# A nanobody against an EthD family reductase

The target is an EthD family reductase.

Target sequence: MAKTLLVAFSSATSEAQIPEFTAWYEGTHIPEVRAAIPSISNVTRYQESDPRSGEKINRFVTIYEIDEADVATAAGQLFSGAAGFTQTDSMDRENVPSVLHWVGNTGYVL

Starting nanobody, numbered sequentially along its chain: EVQLVESGGGVVQPGGSLRLSCAASGFTFSDNLMSWVRQAPGKGPEWVSSIYPDGNFKMYADSVKGRFTISRDNSKNTLYLQMNSLRPEDTALYYCAKDPFRLGDLGRSSQGTLVTVSS

This is the structural model for those sequences.
């Protein structure tokens, strides 16, 4: 079965709000996304780092592994569920807004 | 700074048609996925349709497939929803939205446009 990734980039509204943003994202947002797209098999989160300074940057990547080859199906499920998603003021929507990438499997396997 | 202004709602009989518009400003419209969301009285918000920035990929809720058509004119910063074969259950306040994670955040940046389908 071909896999799809949903790769979501996001930032907290400010560095001070990162704890609140993270708690919401992990405790509320991810569960709601998983409920919307039942074929999600795994979710991992990463925070960007500046390799020059070693400092963590206010930018996060969430990777949803989806056991659905049809991107349009998975995207429709997400948007159908998103109308009911819990909102937060701690996620940046204006300065560095969220970005979603839908990524298909190329068939390469190591 | 983001402003979304919906228009084109009204009262129609079942089977009728309406065309909704959403005038956008305060952001680069052509870079953004845009959506229509509706909220019937006493109910939660319901996603209706989305369209990708270049207009080439459109998605619809099952309840509206084949009856509604989403479109955009990036030169006019305007989003459209052509609604045909309207049914009483399409009665709702219709909003446009630019952020797929804010679809449930209706009324924060706009008032919406009311569609009433009744005999």
């Amino acid at each position: 079965m071909a896999k799809t990734l949903l790769v979501a980039f996001s930032s907290a509204t400010s560095e001070a709000q990162i704890p609140e943003f993270t708690a919401w994202y992990e405790g509320t947002h991810i569960p709601e996304v998983r409920a919307a797209i039942p074929s999600i098999s795994n979710v991992t989160r990463y925070q960007e780092s500046d390799p020059r300074s070693g400092e963590k940057i206010n930018r996060f990547v969430t990777i949803y592994e989806i056991d659905e080859a049809d991107v349009a199906t998975a995207a429709g499920q997400l948007f159908s569920g998103a109308a009911g998603f819990t909102q937060t003021d701690s996620m940046d929507r204006e300065n560095v807004p969220s970005v979603l990438h839908w990524v298909g499997n190329t068939g390469y396997v190591l | 700074e983001v402003q979304l202004v919906e228009s084109g709602g009204g009262v129609v009989q079942p089977g009728g048609s309406l065309r909704l518009s959403c005038a956008a400003s305060g952001f680069t419209f052509s870079d953004n996925l845009m959506s229509w969301v509706r909220q019937a009285p006493g109910k939660g918000p319901e996603w209706v349709s989305s369209i990708y920035p270049d207009g080439n990929f459109k998605m619809y809720a099952d309840s509206v497939k084949g009856r509604f058509t989403i479109s955009r004119d990036n030169s006019k910063n305007t989003l459209y929803l052509q609604m045909n074969s309207l049914r009483p259950e399409d009665t709702a306040l219709y909003y446009c939205a630019k952020d797929p994670f804010r679809l449930g955040d209706l009324g924060r940046s706009s008032q919406g446009t009311l569609v009433t389908v009744s005999s």

Every structure and every verdict on binding here comes from prediction, not measurement.

## The binder's CDR3 loop and position 52

The first variant changes binder proline 100 to serine and aspartate 105 to asparagine, with a predicted loss. In the starting design, Pro100 rests against target Phe79 and Leu100, while Asp105 has no stable partner. The variant cannot be placed reliably, so its contacts are unknown. Serine may cost the loop both a nonpolar surface and the stiffness of proline. The starting design remains the current lead.

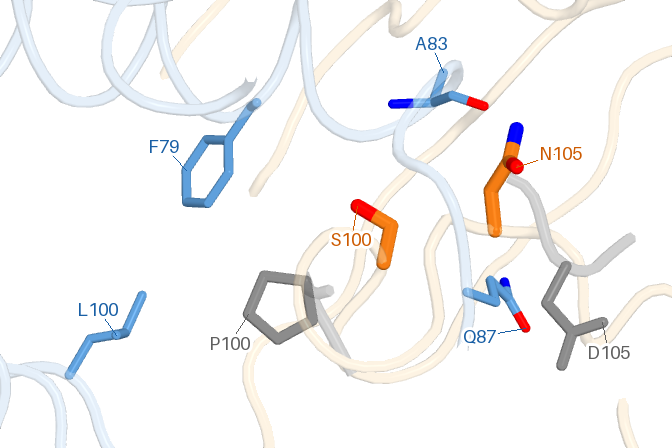
Proline 100 to serine and aspartate 105 to asparagine near target Phe79, Gln87 and Leu100, with old side chains gray, new ones orange and target residues blue. Dashes in these pictures mark polar contacts in a single prediction; the description keeps to bonds found in a majority of the models.

Replacing binder proline 100 with tyrosine and arginine 102 with serine leaves predicted binding essentially unchanged. Tyr100 adds target Leu78 and Phe85 to proline's contacts, and Ser102 removes a positive charge from beside target Arg93. However, binder Phe101 gives up target Phe85 and Leu100 as it picks up Met91. The neighboring rings may simply be trading places, and neither replacement is kept.

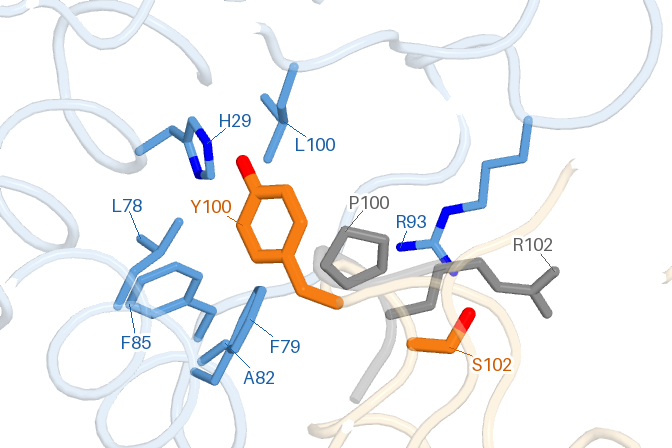
Proline 100 to tyrosine and arginine 102 to serine, with target Leu78, Phe79, Phe85 and Arg93.

A variant taking binder tyrosine 52 to leucine and arginine 102 to glutamate gives a predicted loss. Glutamate should in principle suit target Arg93, but leucine cannot make the hydrogen bond from Tyr52 to target Trp102. No dependable arrangement emerges to show whether the opposite charges meet.

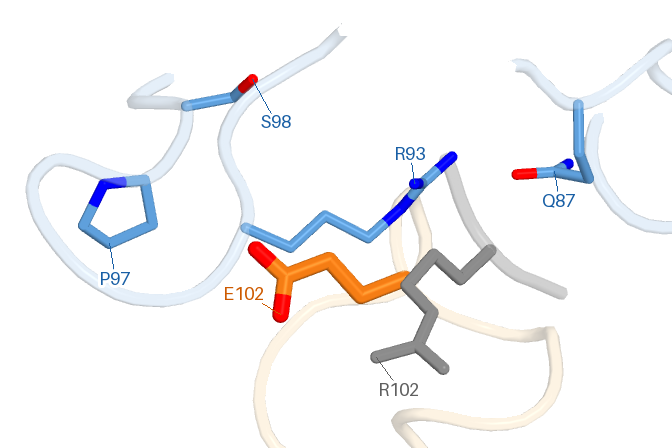
Arginine 102 to glutamate beside target Gln87 and Arg93.

When binder tyrosine 52 to leucine comes with phenylalanine 101 to valine, the predicted loss is large. Phe101 lies against target His29, Phe85 and Leu100, and its backbone hydrogen-bonds to Gln87. Valine is probably too short to span these residues, although the variant's placement is uncertain and Tyr52 is also missing.

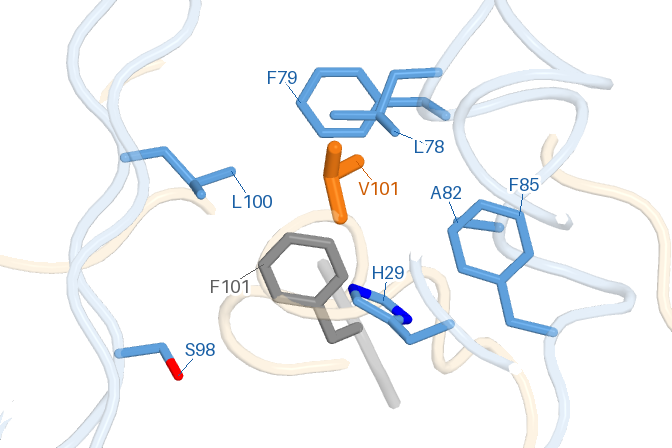
Phenylalanine 101 to valine, laid onto the earlier pose, with target His29, Phe85 and Leu100.

## Along the target helix around Phe79

Changing binder methionine 59 to tryptophan and arginine 102 to serine brings a large predicted gain, and this variant becomes the current lead. Met59 touches target Ala75 and Phe79. Trp59 keeps both, extends over Ala72 and Gly76, and hydrogen-bonds to the Ala72 backbone. Alanine and glycine leave a helix surface low and exposed, which plausibly suits a broad, flat indole.

Meanwhile, Ser102 only grazes target Arg93, and binder Asp105 forms a salt bridge with that arginine. Better packing and relief of charge repulsion may both contribute. The gain comes even though binder Tyr52 loses its hydrogen bond to target Trp102.

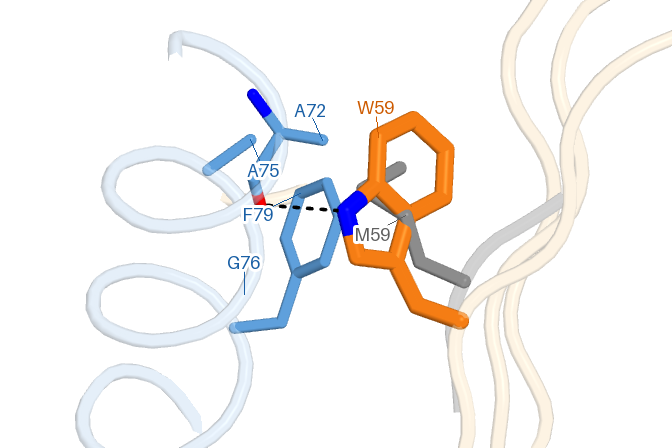
Methionine 59 to tryptophan against target Ala72, Ala75, Gly76 and Phe79.

Returning binder tryptophan 59 to methionine while changing leucine 103 to isoleucine produces a predicted loss. Ile103 reaches target Phe79, Ala82 and Ala83, where leucine in the current lead meets only Ala82. Met59, however, surrenders target Ala72 and Gly76, including the backbone hydrogen bond. This suggests that the indole is worth more than the added packing at 103.

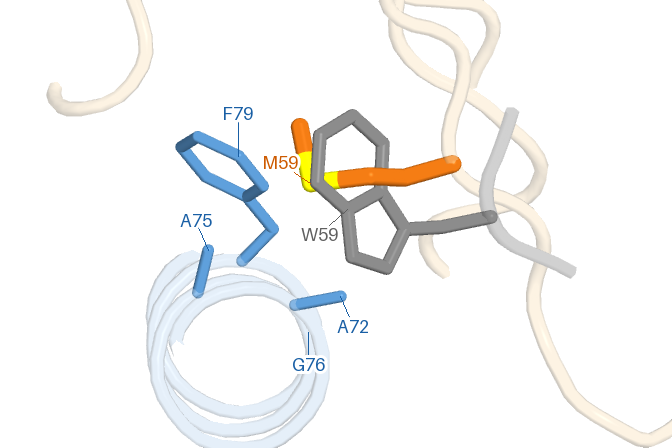
Tryptophan 59 to methionine beside target Ala72, Ala75, Gly76 and Phe79.

Binder leucine 33 to isoleucine, together with leucine 103 to methionine, yields a predicted gain, and both pass into the current lead. Position 33 touches target Phe79 before and after. Met103 extends from target Ala82 to Phe79 and Ala83, perhaps because its flexible chain can follow the helix. Isoleucine at 103 reaches the same residues, so contacts alone do not explain the gain, and Ile33 may share in it.

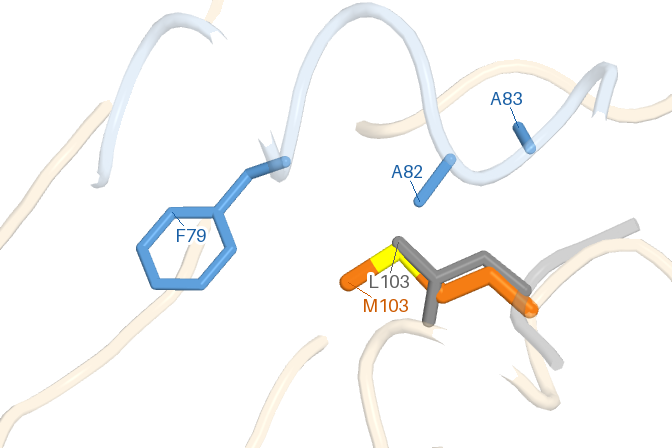
Leucine 103 to methionine with target Phe79, Ala82 and Ala83.

With binder serine 102 changed to threonine and glycine 104 to lysine, there is a large predicted loss. Neither original residue has a firm contact, whereas Thr102 meets target Arg93 and Lys104 meets Gln87. Yet binder Asp105 loses target Gln87, and binder Phe57 leaves target Ala72. Lysine may crowd its neighbor or restrict a turn that needs glycine's flexibility.

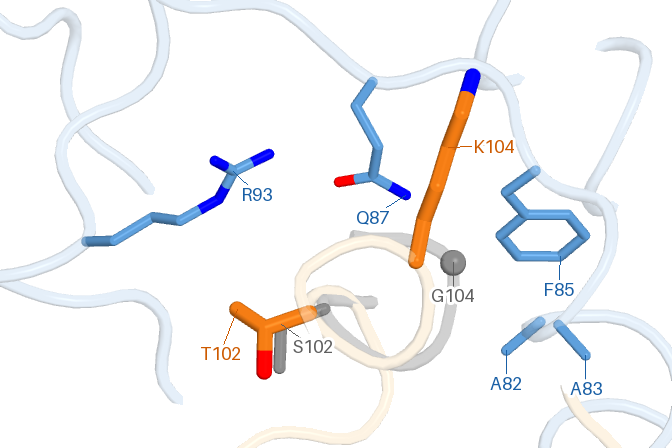
Glycine 104 to lysine and serine 102 to threonine near target Ala83, Gln87 and Arg93.

Taking binder isoleucine 33 back to leucine and methionine 103 to serine results in a predicted loss. Leu33 still touches target Phe79. Ser103 hydrogen-bonds to the backbone of target Ala83 but abandons methionine's packing along the helix, and binder Pro100 slips off target Leu100. The polar bond seems a poor exchange for nonpolar coverage.

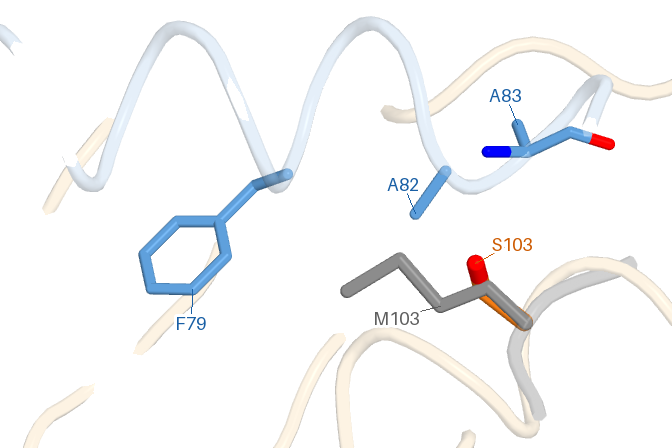
Methionine 103 to serine beside target Phe79, Ala82 and Ala83.

The variant with binder tryptophan 59 to tyrosine and phenylalanine 101 to methionine shows a large predicted loss. Tyr59 retains target Ala72, Ala75 and Phe79 but lacks the Gly76 contact and the backbone hydrogen bond. Met101 keeps phenylalanine's target partners, His29, Leu78, Phe85 and Leu100, and adds a backbone bond to Gln87. Binder Phe57 and Met103 also loosen their hold on the helix. Reaching similar residues evidently need not mean fitting them equally well.

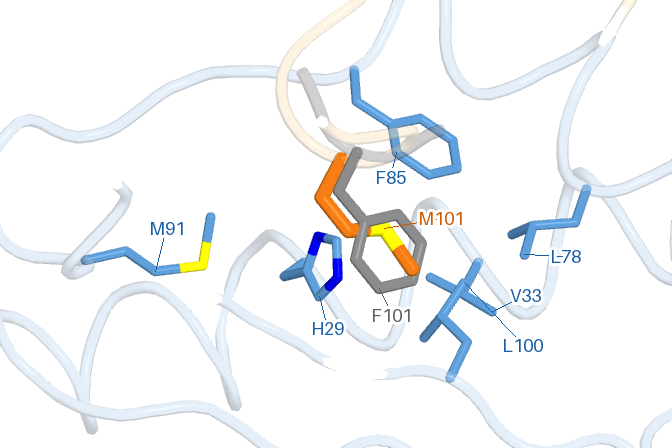
Phenylalanine 101 to methionine among target His29, Leu78, Phe85 and Leu100.

## Between target His29 and the nearby loops

For binder proline 100 to tyrosine with aspartate 105 to glutamine, the outcome is a predicted gain, making this the current lead. Proline touches target Leu78, Phe79 and Leu100. Tyr100 leaves Phe79 and settles among His29, Val33, Leu78, Ala82, Phe85 and Leu100, with a hydrogen bond to His29. A largely nonpolar pocket containing a histidine is a natural match for a ring with a polar tip.

Binder Gln105 keeps target Gln87 but gives up the Arg93 salt bridge, and binder Phe101 cedes target Phe85 and Leu100. Farther out, binder Val2 now meets target Glu94 and Pro97, and binder Lys98 bonds to the backbone of target Ser98. The earlier variant with Tyr100 makes no headway, so the benefit may depend on Gln105 or on the replacements adopted since.

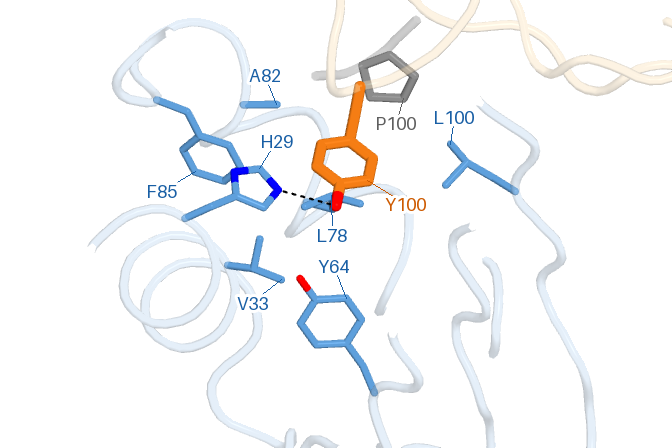
Proline 100 to tyrosine among target His29, Val33, Leu78, Phe85 and Leu100.

Changing binder aspartate 99 to threonine and arginine 108 to leucine causes a large predicted loss. Asp99 hydrogen-bonds to target Ser98 and touches Leu100, whereas Thr99 meets Phe79. Position 108 has little contact in either form. The binder shifts, and its Val2 and Lys98 lose their new contacts, suggesting that Asp99 helps align it with the target loop.

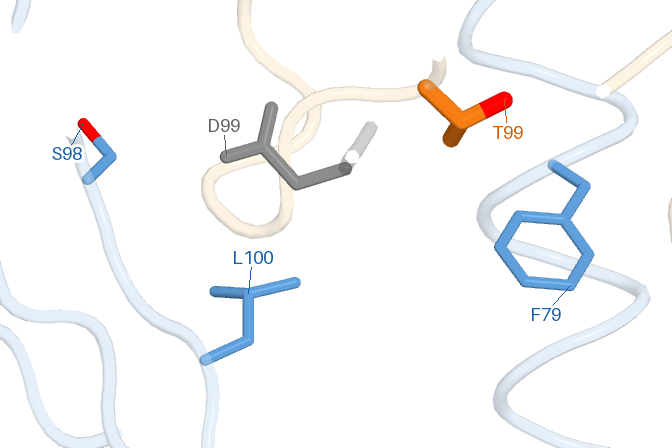
Aspartate 99 to threonine near target Phe79, Ser98 and Leu100.

Pairing binder tyrosine 100 to valine with glycine 104 to tyrosine leads to a large predicted loss. Val100 falls back to proline's target partners and cannot bond to His29. Tyr104 gains target Phe85 and Gln87, but the binder moves and again sheds the Val2 contacts and the Lys98 bond to the target backbone. A ring at 104 apparently cannot make up for one removed at 100.

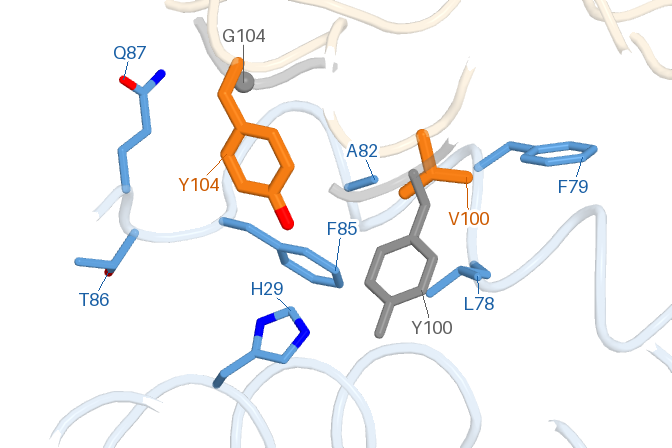
Tyrosine 100 to valine and glycine 104 to tyrosine, with target His29, Leu78, Phe85 and Gln87.

## The binder's sheet face and CDR3

Binder serine 50 to arginine and arginine 108 to serine together give a large predicted loss. Ser50 sits against target Phe79, while Arg108 merely brushes Glu94. The variant has no reliable placement, but a long, charged side chain probably fits badly where a small one abuts an aromatic ring.

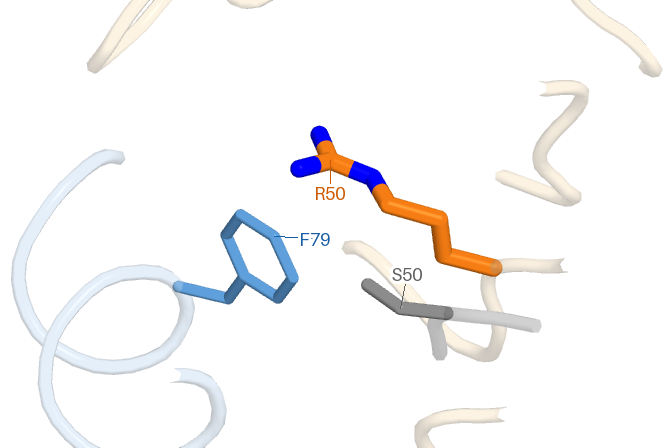
Serine 50 to arginine beside target Phe79.

When binder phenylalanine 57 becomes valine and tyrosine 100 becomes glutamine, a large predicted loss follows. Val57 scarcely reaches target Ala72, on which phenylalanine rests. Gln100 retains only target Phe85 and Leu100 and, though capable of hydrogen bonding, makes no bond to His29. The loss of either ring could contribute.

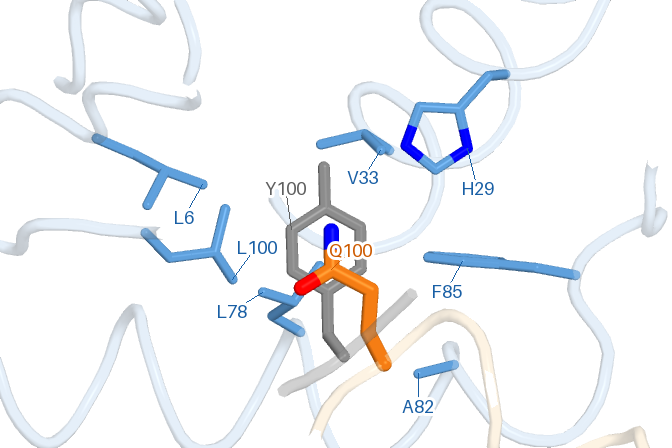
Tyrosine 100 to glutamine among target His29, Val33, Phe85 and Leu100.

Replacing binder serine 50 with glycine and glycine 104 with phenylalanine also brings a large predicted loss. The first removes a side chain touching target Phe79, and the second adds bulk where glycine skims Ala82, Ala83 and Gln87. Without a trustworthy model of the complex, the cause remains open.

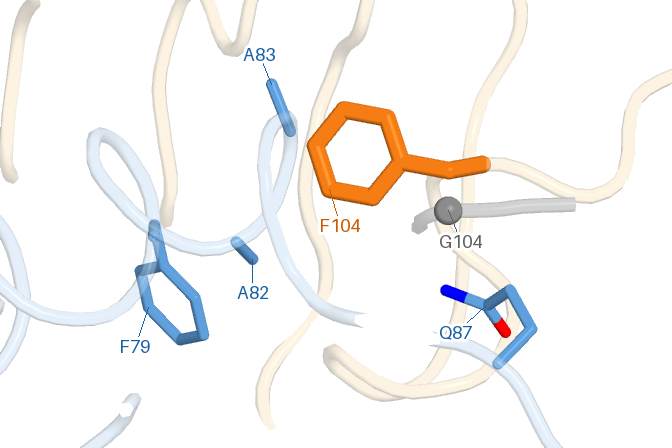
Glycine 104 to phenylalanine near target Ala82, Ala83 and Gln87.

Binder tyrosine 100 to phenylalanine, combined with glycine 104 to alanine, produces a large predicted loss. Phe100 keeps most of the pocket but loses target Val33 and the hydrogen bond to His29, while Ala104 touches Gln87. Binder Val2 disengages, and binder Lys98 loses its bond to the target backbone. The chemical difference is just a hydroxyl removed and a methyl added, which implies that at least one of these positions is very exacting.

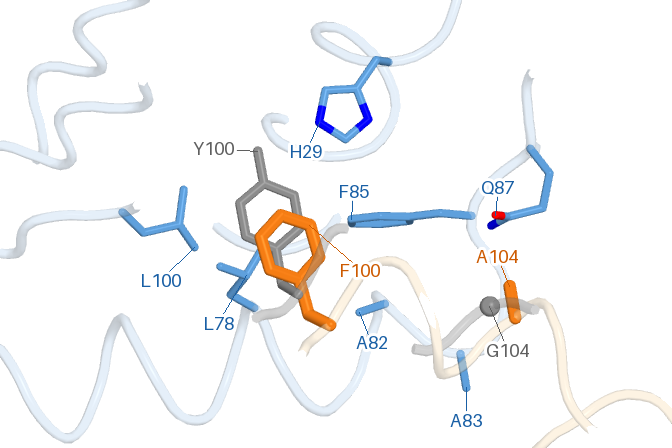
Tyrosine 100 to phenylalanine and glycine 104 to alanine, with target His29, Phe85 and Gln87.

With binder lysine 98 to tyrosine and phenylalanine 101 to asparagine, the predicted loss is again large. Lys98 hydrogen-bonds to both the backbone and side chain of target Ser98, whereas Tyr98 finds no lasting partner. Phe101 in the current lead lies against target Tyr25, His29, Met91 and Ser98, while the small, polar Asn101 makes only glancing contact. The binder shifts, plausibly because polar and aromatic anchors disappear together.

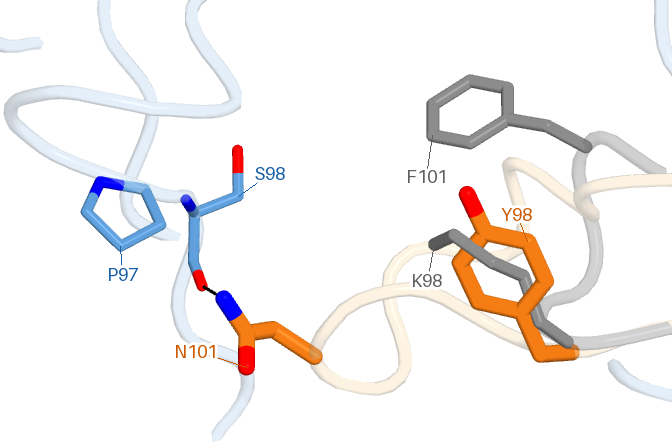
Phenylalanine 101 to asparagine and lysine 98 to tyrosine near target Pro97 and Ser98, with the old binder laid onto the new pose.

A variant changing binder tryptophan 59 to valine and phenylalanine 101 to methionine shows a large predicted loss. Val59 hardly reaches the helix and cannot supply the hydrogen bond to target Ala72. In a shifted complex, Met101 keeps target His29 and Met91 and finds Trp24, Phe85 and Arg93. Binder Tyr52 regains target Trp102, but binder Val2 leaves the target loop. The new contacts seem unable to compensate for the missing rings.

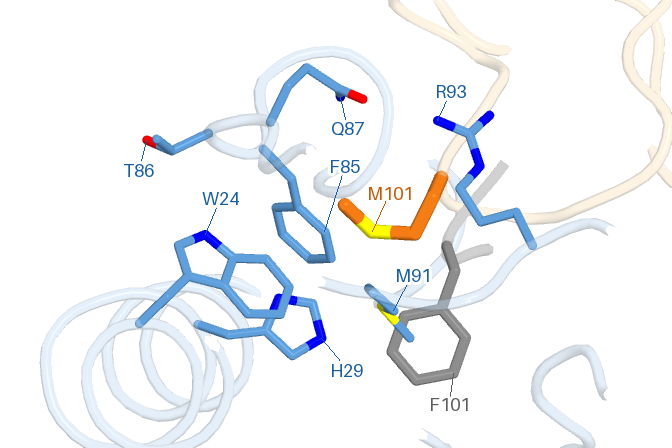
Phenylalanine 101 to methionine among target Trp24, His29, Phe85, Met91 and Arg93.

## The interface as a whole

The best design carries leucine 33 to isoleucine, methionine 59 to tryptophan, proline 100 to tyrosine, arginine 102 to serine, leucine 103 to methionine and aspartate 105 to glutamine. It shows a large predicted gain over the start, and its interface is modelled with confidence.

Final sequence: EVQLVESGGGVVQPGGSLRLSCAASGFTFSDNIMSWVRQAPGKGPEWVSSIYPDGNFKWYADSVKGRFTISRDNSKNTLYLQMNSLRPEDTALYYCAKDYFSMGQLGRSSQGTLVTVSS

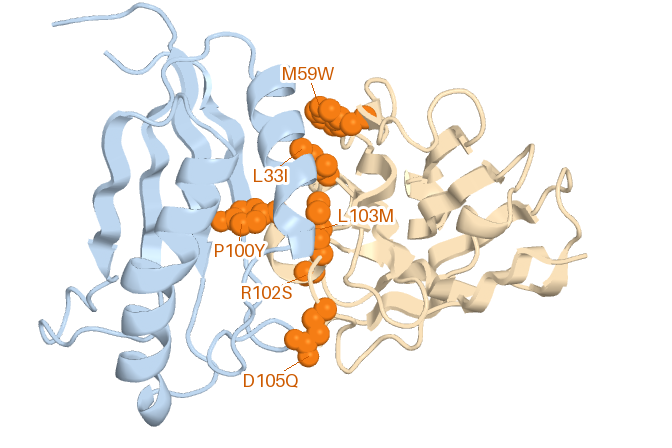
The whole final complex, with the target pale blue, the binder pale orange and side chains that differ from the start as orange spheres.

The predictions favor broad, mostly nonpolar coverage of the target helix around Phe79. On the binder, this means tryptophan at 59, bonded to the backbone of target Ala72, with isoleucine at 33 and methionine at 103. Binder Trp47, Phe57 and the small Ser50 complete that face.

In CDR3, they favor tyrosine at 100 to fill the pocket and bond to target His29, with phenylalanine beside it at 101. Binder Lys98 and Asp99 supply hydrogen bonds to target Ser98. Neutral serine at 102 avoids repelling target Arg93, glutamine at 105 rests on target Gln87, and position 104 is best left as glycine.

They disfavor smaller side chains at binder positions 59, 100 and 101, a short polar one at 103, arginine or glycine at 50, and each side chain tried at 104. Because the replacements come in pairs, these preferences for individual positions remain inferences.